# Exploring a minibinder against the Campylobacter ferric uptake regulation protein

Our target was the ferric uptake regulation protein from Campylobacter.

Target sequence: MHTFDKFYMKFLELLRDYGYKNSAAKEQILKILFSSDEHLGASEIQTKIKSEFRRNVSLTAIYQFLNFLQDFGLVLSFEENGINKFELNLKSHHDHLVCTKCGATENFFDKDIEEKQEQICRNSGFKLEGHAMILYGICLKCQNK

Starting minibinder: MSEDEELSDEEFEDVIMFFIFILYMDDEDRESEEGKKLKEYLKKVFAKNRDLFIKGLKIVVLR

Backbone model:
């Protein structure tokens, strides 16, 4: 019987049994992309790998992996001011609900809002380069008191 | 607490091979005829059930 609790143990077993080698740099790139709330260039990823993991990875290696991930559909790429920026294609992002009574914060993602934002920019002749949305309101707990 | 979802034999193998392929397989193996076919297969199953691979990614990356 297969579960995600057993996935990692089987994964490690197969890596050992078939002799697959350590890919710490690739794991670190994914970790940085997963934990970041912003678009990152390869140079920024290189700097974060050095500071957080004390590892030197060439820009060539980072670009090769990022381009592979993009082709696979795991990473999105944006060109801004001649620089390629990247983000993980799995994250919901930079949109927040904030309760004005208690300060509780919740992240949200809405595909229709994202499409409308792109449409607004396109209709105005703008290239959409990013956004952040904060909705201020009163959370359910505070409404009940 | 969430309980782990049960995976079919095919789903379990697909998730494992996905992460071996993207993280550990070297370029020589990826560019072989067998590696190219595997890549095409994994892209299709990833597109069909992204949530399965997102959960696997969190386990591999955030362990």
């Amino acid at each position: 019987m297969h579960t995600f609790d057993k996935f990692y143990m089987k994964f490690l077993e197969l890596l050992r049994d078939y002799g697959y080698k350590n890919s710490a740099a690739k794991e670190q790139i994914l970790k940085i992309l997963f934990s970041s709330d912003e678009h990152l260039g390869a140079s920024e990823i290189q700097t974060k790998i050095k500071s957080e993991f004390r590892r030197n990875v060439s820009l060539t290696a980072i670009y090769q992996f990022l381009n592979f991930l993009q082709d696979f559909g795991l990473v999105l790429s944006f060109e801004e001011n001649g620089i390629n920026k990247f983000e993980l294609n799995l994250k919901s992002h930079h949109d927040h609900l904030v309760c004005t009574k208690c300060g509780a914060t919740e992240n949200f993602f809405d595909k229709d809002i994202e499409e409308k934002q792109e449409q607004i920019c396109r209709n105005s002749g703008f290239k959409l380069e990013g956004h952040a949305m904060i909705l201020y309101g009163i959370c359910l707990k505070c409404q009940n008191k | 607490m969430s309980e782990d979802e049960e995976l079919s034999d095919e789903e379990f193998e697909d998730v494992i091979m996905f992460f071996i392929f993207i993280l550990y397989m070297d370029d020589e193996d990826r560019e072989s005829e067998e590696g190219k076919k595997l890549k095409e297969y994994l892209k299709k199953v990833f597109a069909k059930n992204r949530d399965l691979f997102i959960k696997g990614l969190k386990i591999v990356v955030l362990r």

Every structure, and every verdict on whether a substitution strengthened, weakened or maintained binding, was computed rather than measured.

## K to S at position 55

We began with K to S at position 55, in the binder's fourth helix, which was predicted to be neutral. The lysine had rested against target F4, whereas serine found no lasting partner, so that contact seemed dispensable. The starting design remained our best so far, the incumbent.

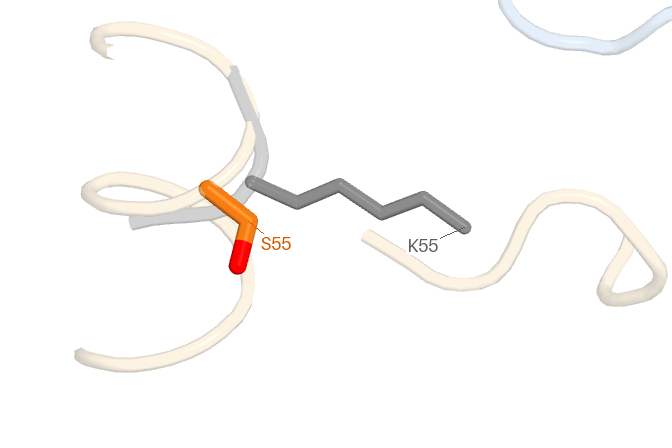
K to S at position 55, with the old binder overlaid on the new pose, the old side chain gray, the new orange, and no target residue (otherwise blue) near enough to draw. Only one of the repeated predictions is pictured each time, with dashes for its possible hydrogen bonds; only those that persist from model to model count as bonds in the text.

## V to Y at position 60

In the same helix, V to Y at position 60 was predicted to be beneficial. Valine had touched target F7 and F11. Tyrosine met target Y8, F11 and E27 and hydrogen-bonded to E27, so its longer reach and polar-tipped ring probably suited this aromatic patch. This design became the incumbent.

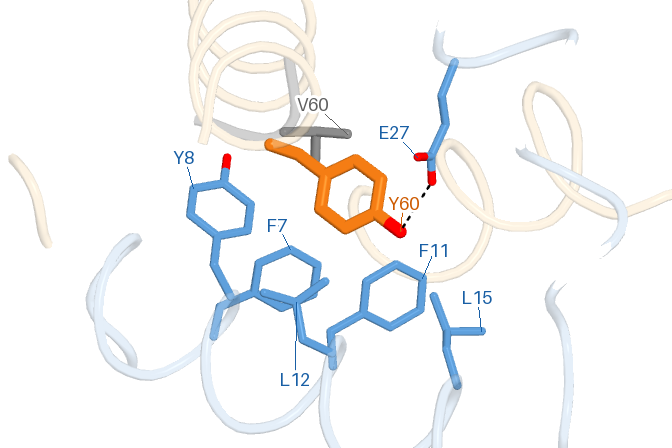
V to Y at position 60, with target F7, Y8, F11 and E27.

## I to M at position 22

I to M at position 22, in the first helix, was predicted to be deleterious. Isoleucine had sat against target F68 and F72; methionine kept F68 but traded F72 for F65. Binder F21 also lost target F72, suggesting that the branched isoleucine held this hydrophobic cluster together better.

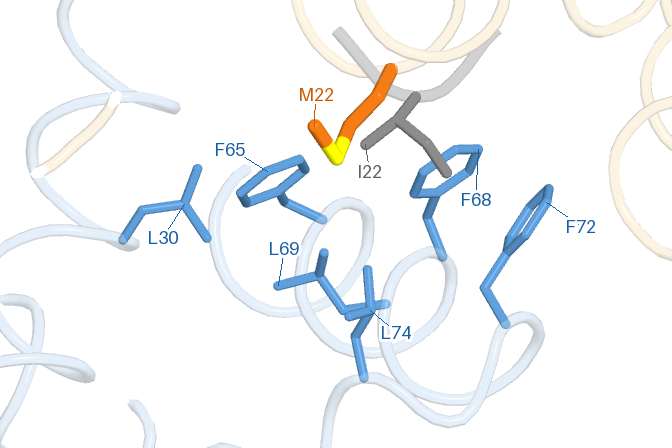
I to M at position 22, with target F65, F68 and F72.

## I to M at position 16

The prediction for I to M at position 16, also in the first helix, was beneficial. Where isoleucine had touched only target F7, methionine reached F7, F11 and L14. Its longer, flexible chain plausibly followed this nonpolar surface more closely. The substitution was carried forward alongside binder Y60.

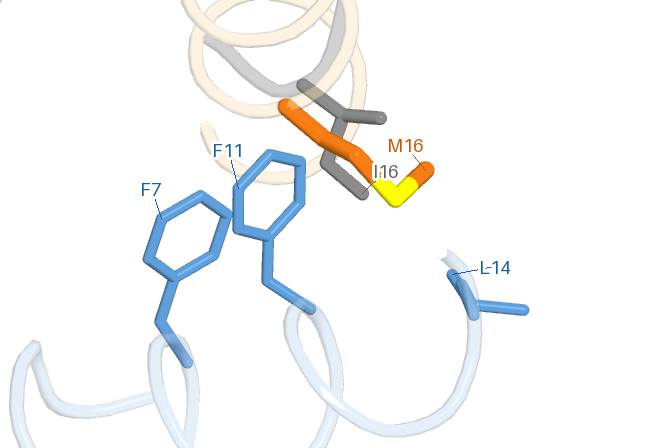
I to M at position 16, with target F7, F11 and L14.

## I to Q at position 59

Back in the fourth helix, I to Q at position 59 was predicted to be strongly deleterious. Isoleucine had leaned on target Y8, while glutamine only grazed target F4. A polar amide was probably a poor replacement for hydrocarbon beside these rings.

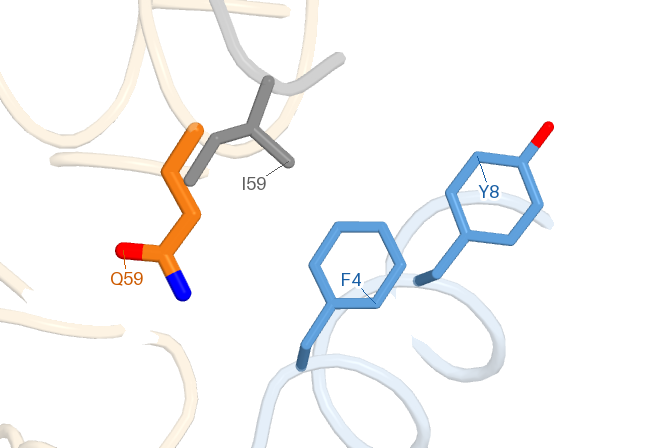
I to Q at position 59, with target F4 and Y8.

## D to E at position 29

D to E at position 29, in the second helix, came out neutral in the prediction. Aspartate had made no persistent contact, and glutamate merely brushed target Y20. A longer acid apparently offered little at the rim, and the incumbent stayed.

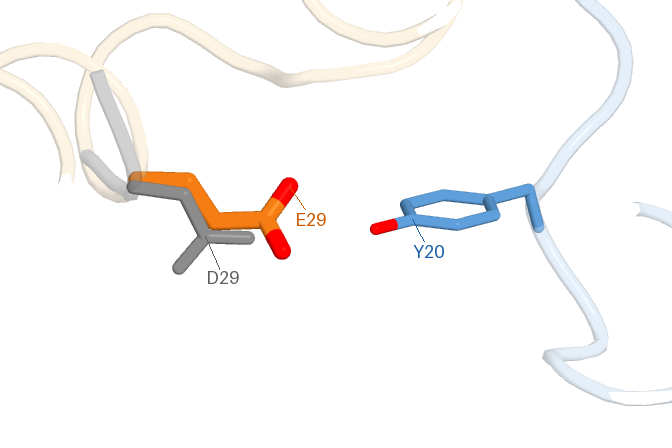
D to E at position 29, with target Y20.

## L to I at position 7

In the binder's opening loop, L to I at position 7 was predicted to be neutral. Leucine had touched target H2, F4 and F7 and shared a backbone hydrogen bond with H2. Isoleucine held none of these steadily, which suggested that they contributed little. The incumbent kept its leucine.

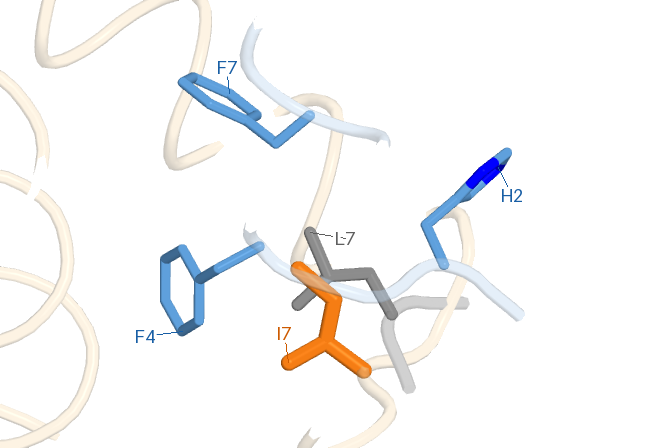
L to I at position 7, with target H2, F4 and F7.

## L to H at position 62

L to H at position 62, at the end of the fourth helix, gave a neutral prediction and was not retained. Both side chains lay against target K31 and F34, so this spot seemed to tolerate a more polar residue.

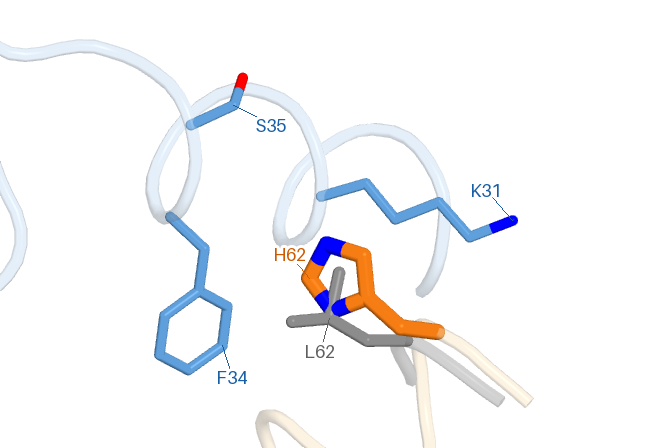
L to H at position 62, with target K31, F34 and S35.

## F to L at position 19 and V to Q at position 61

Pairing F to L at position 19 with V to Q at position 61 was predicted to be strongly deleterious. In the first helix, leucine kept target F7 and F11 but lost Y8. In the fourth, glutamine kept target L30 and F34, adding K31 and a hydrogen bond to the E27 backbone. Losing a ring or placing an amide against nonpolar residues might have outweighed those gains, but this design could not separate the two.

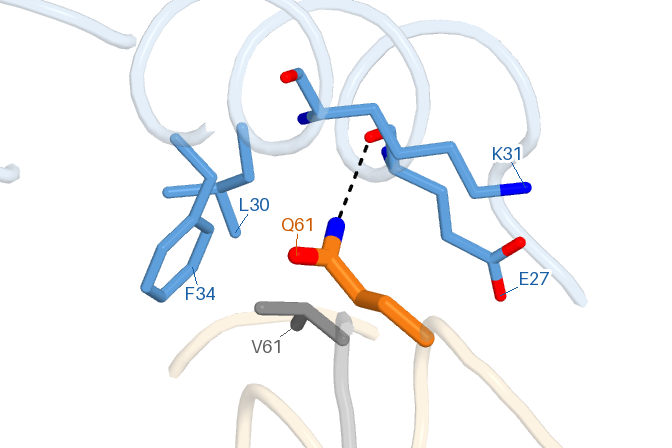
V to Q at position 61, with target E27, L30, K31 and F34.

## E to F at position 3 and D to E at position 51

Together, E to F at position 3 and D to E at position 51 were predicted to be beneficial. In the opening loop, phenylalanine settled against target F4, where glutamate had had no stable partner, while binder L7 let go of target F4 and F7. Position 51, in the fourth helix, made no lasting contact either way. Ring-to-ring packing was a plausible explanation, though neither substitution was tested alone. Both entered the incumbent.

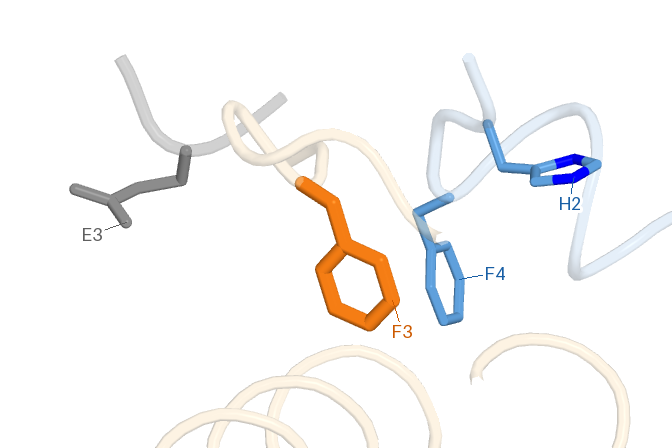
E to F at position 3, with target H2 and F4 and the old binder overlaid on the new pose.

## I to Q at position 59, revisited

On this new incumbent, I to Q at position 59 was predicted to be deleterious. Here both residues touched target F4, so the contacts alone did not explain the result, although it again fitted a preference for a nonpolar side chain.

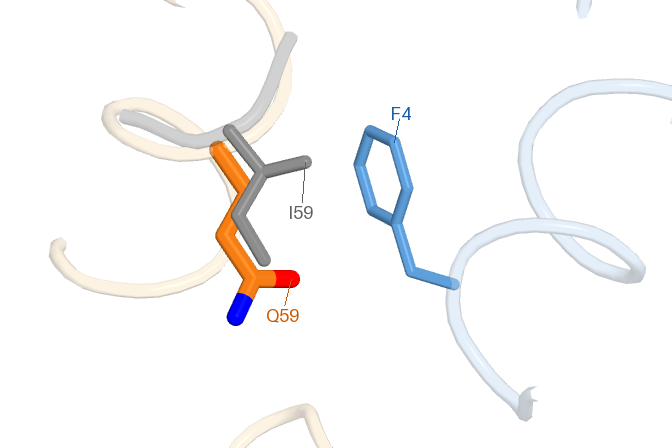
I to Q at position 59, with target F4.

## F to M at position 21 and I to Q at position 59

A design combining F to M at position 21 with I to Q at position 59 was predicted to be strongly deleterious. Methionine, in the first helix, preserved contact with target F68 and F72, but glutamine lost target F4. Binder F12 also slipped away from target K6 and K10. Since the glutamine alone had cost less on this incumbent, removing the ring at position 21 probably added to the penalty.

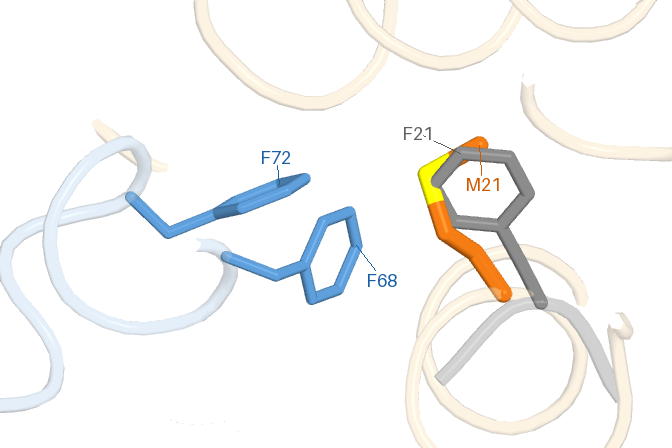
F to M at position 21, with target F68 and F72.

## R to F at position 63

At the binder's C-terminus, R to F at position 63 drew a strongly deleterious prediction. Arginine had formed a salt bridge with target E27 and had both packed against and hydrogen-bonded to target Y8. Phenylalanine found no steady partner, presumably because this site called for charge and hydrogen-bond donors.

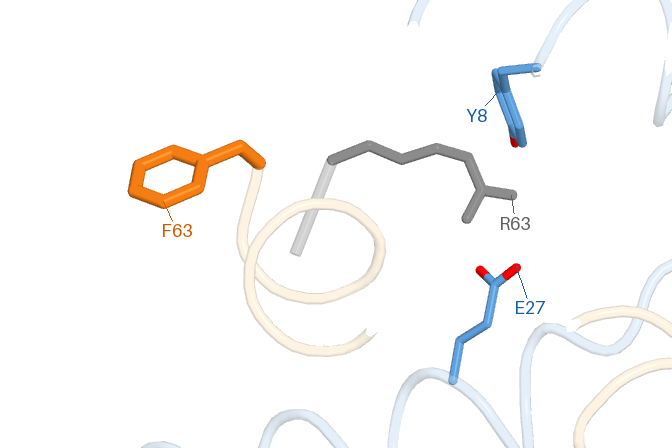
R to F at position 63, with target Y8 and E27.

## K to L at position 39

In the third helix, K to L at position 39 was predicted to be deleterious. Lysine's salt bridge with target D71 gave way to a nonpolar contact with target F72. Binder K43 picked up a bridge to that aspartate, while binder R63 lost target Y8. The new contacts apparently did not repay the losses.

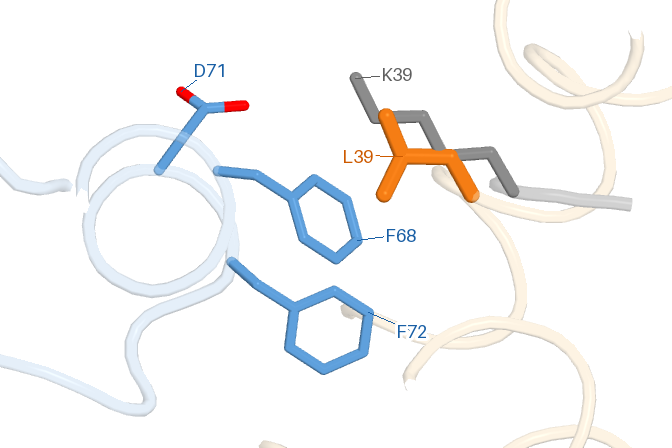
K to L at position 39, with target F68, D71 and F72.

## Y to M at position 60

For Y to M at position 60, the predicted effect was deleterious. Both residues touched target F4, Y8 and F11, although binder Y24 lost its hydrogen bond to target S23. By now binder Y60 no longer hydrogen-bonded to target E27, so its advantage more likely lay in its broad, rigid ring.

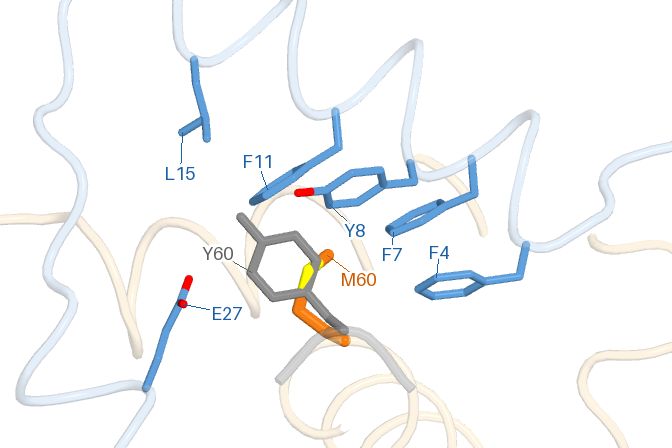
Y to M at position 60, with target F4, Y8, F11 and E27.

## I to M at position 22 and K to E at position 58

I to M at position 22, joined by K to E at position 58, was predicted to be deleterious. Methionine kept target F68 and F72 but lost L74, while position 58, in the fourth helix, stayed against target F34 despite its reversed charge. The methionine had already been unfavorable alone on an earlier incumbent, so the glutamate's role remained uncertain.

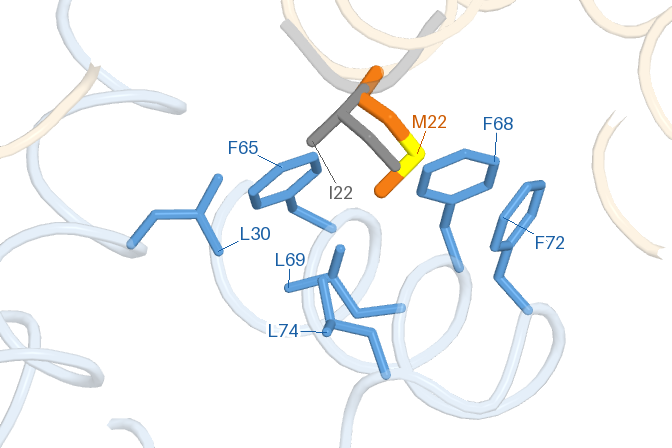
I to M at position 22, with target F68, F72 and L74.

## A to E at position 47

A to E at position 47, in the third helix, was predicted to be neutral. Alanine had only skimmed target E129, and glutamate just reached target F109. The position seemed peripheral, and the incumbent stood.

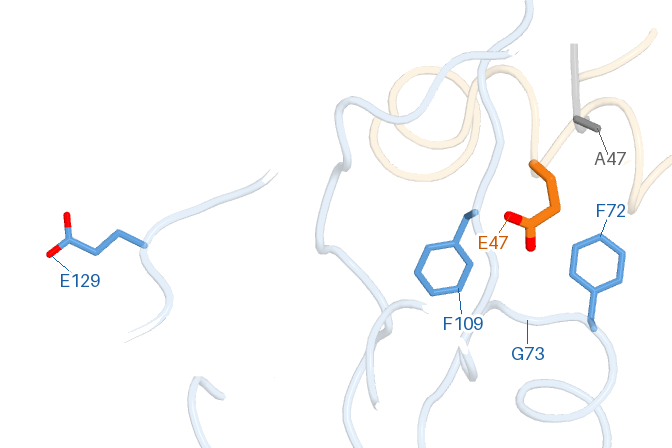
A to E at position 47, with target F109 and E129.

## F to V at position 19

F to V at position 19 was predicted to be deleterious. Phenylalanine had spanned target F7 and F11, but valine reached only F11, and binder M16 lost its own contact with that residue. As the earlier leucine design had hinted, a smaller aliphatic side chain probably could not replace this ring.

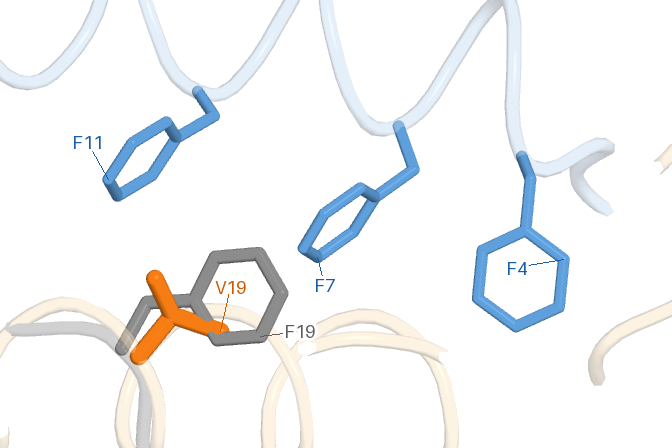
F to V at position 19, with target F4, F7 and F11.

## The final design and what this target wanted

The best design carried V to Y at position 60, I to M at position 16, E to F at position 3 and D to E at position 51. It was predicted to be far better than the start, with a confidently modelled interface.

Final sequence: MSFDEELSDEEFEDVMMFFIFILYMDDEDRESEEGKKLKEYLKKVFAKNRELFIKGLKIYVLR

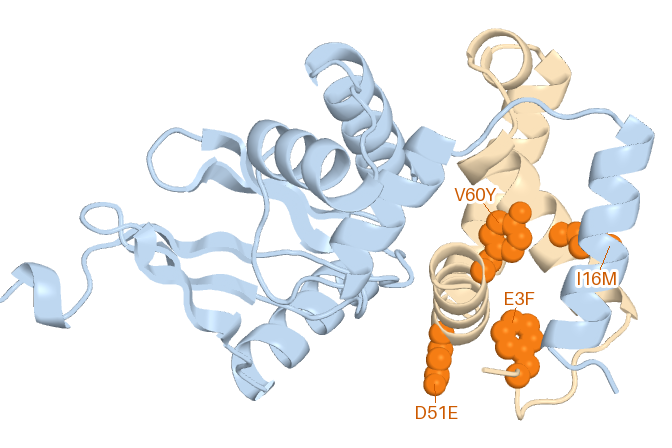
The whole final complex, with the target pale blue, the binder pale orange and the side chains that differ from the start as orange spheres.

What, then, did the predictions favor? Against the target's patch of F4, F7, Y8, F11 and L14, they favored large, mostly nonpolar binder side chains: methionine at 16, aromatic rings at 19 and 60, isoleucine at 59 and possibly phenylalanine at 3. Against target F68, F72 and L74, they favored the binder's branched I22 and probably its aromatic F21. They also favored positive charges at binder positions 39 and 63, opposite target D71 and E27 respectively.

The changes to avoid, by these predictions, were shrinking position 19, putting glutamine at 59 or methionine at 22, giving up the ring at 60, and trading either of those charges for a hydrophobic residue. Binder positions 7, 29, 47, 55 and 62 tolerated the substitutions tried, with no predicted gain.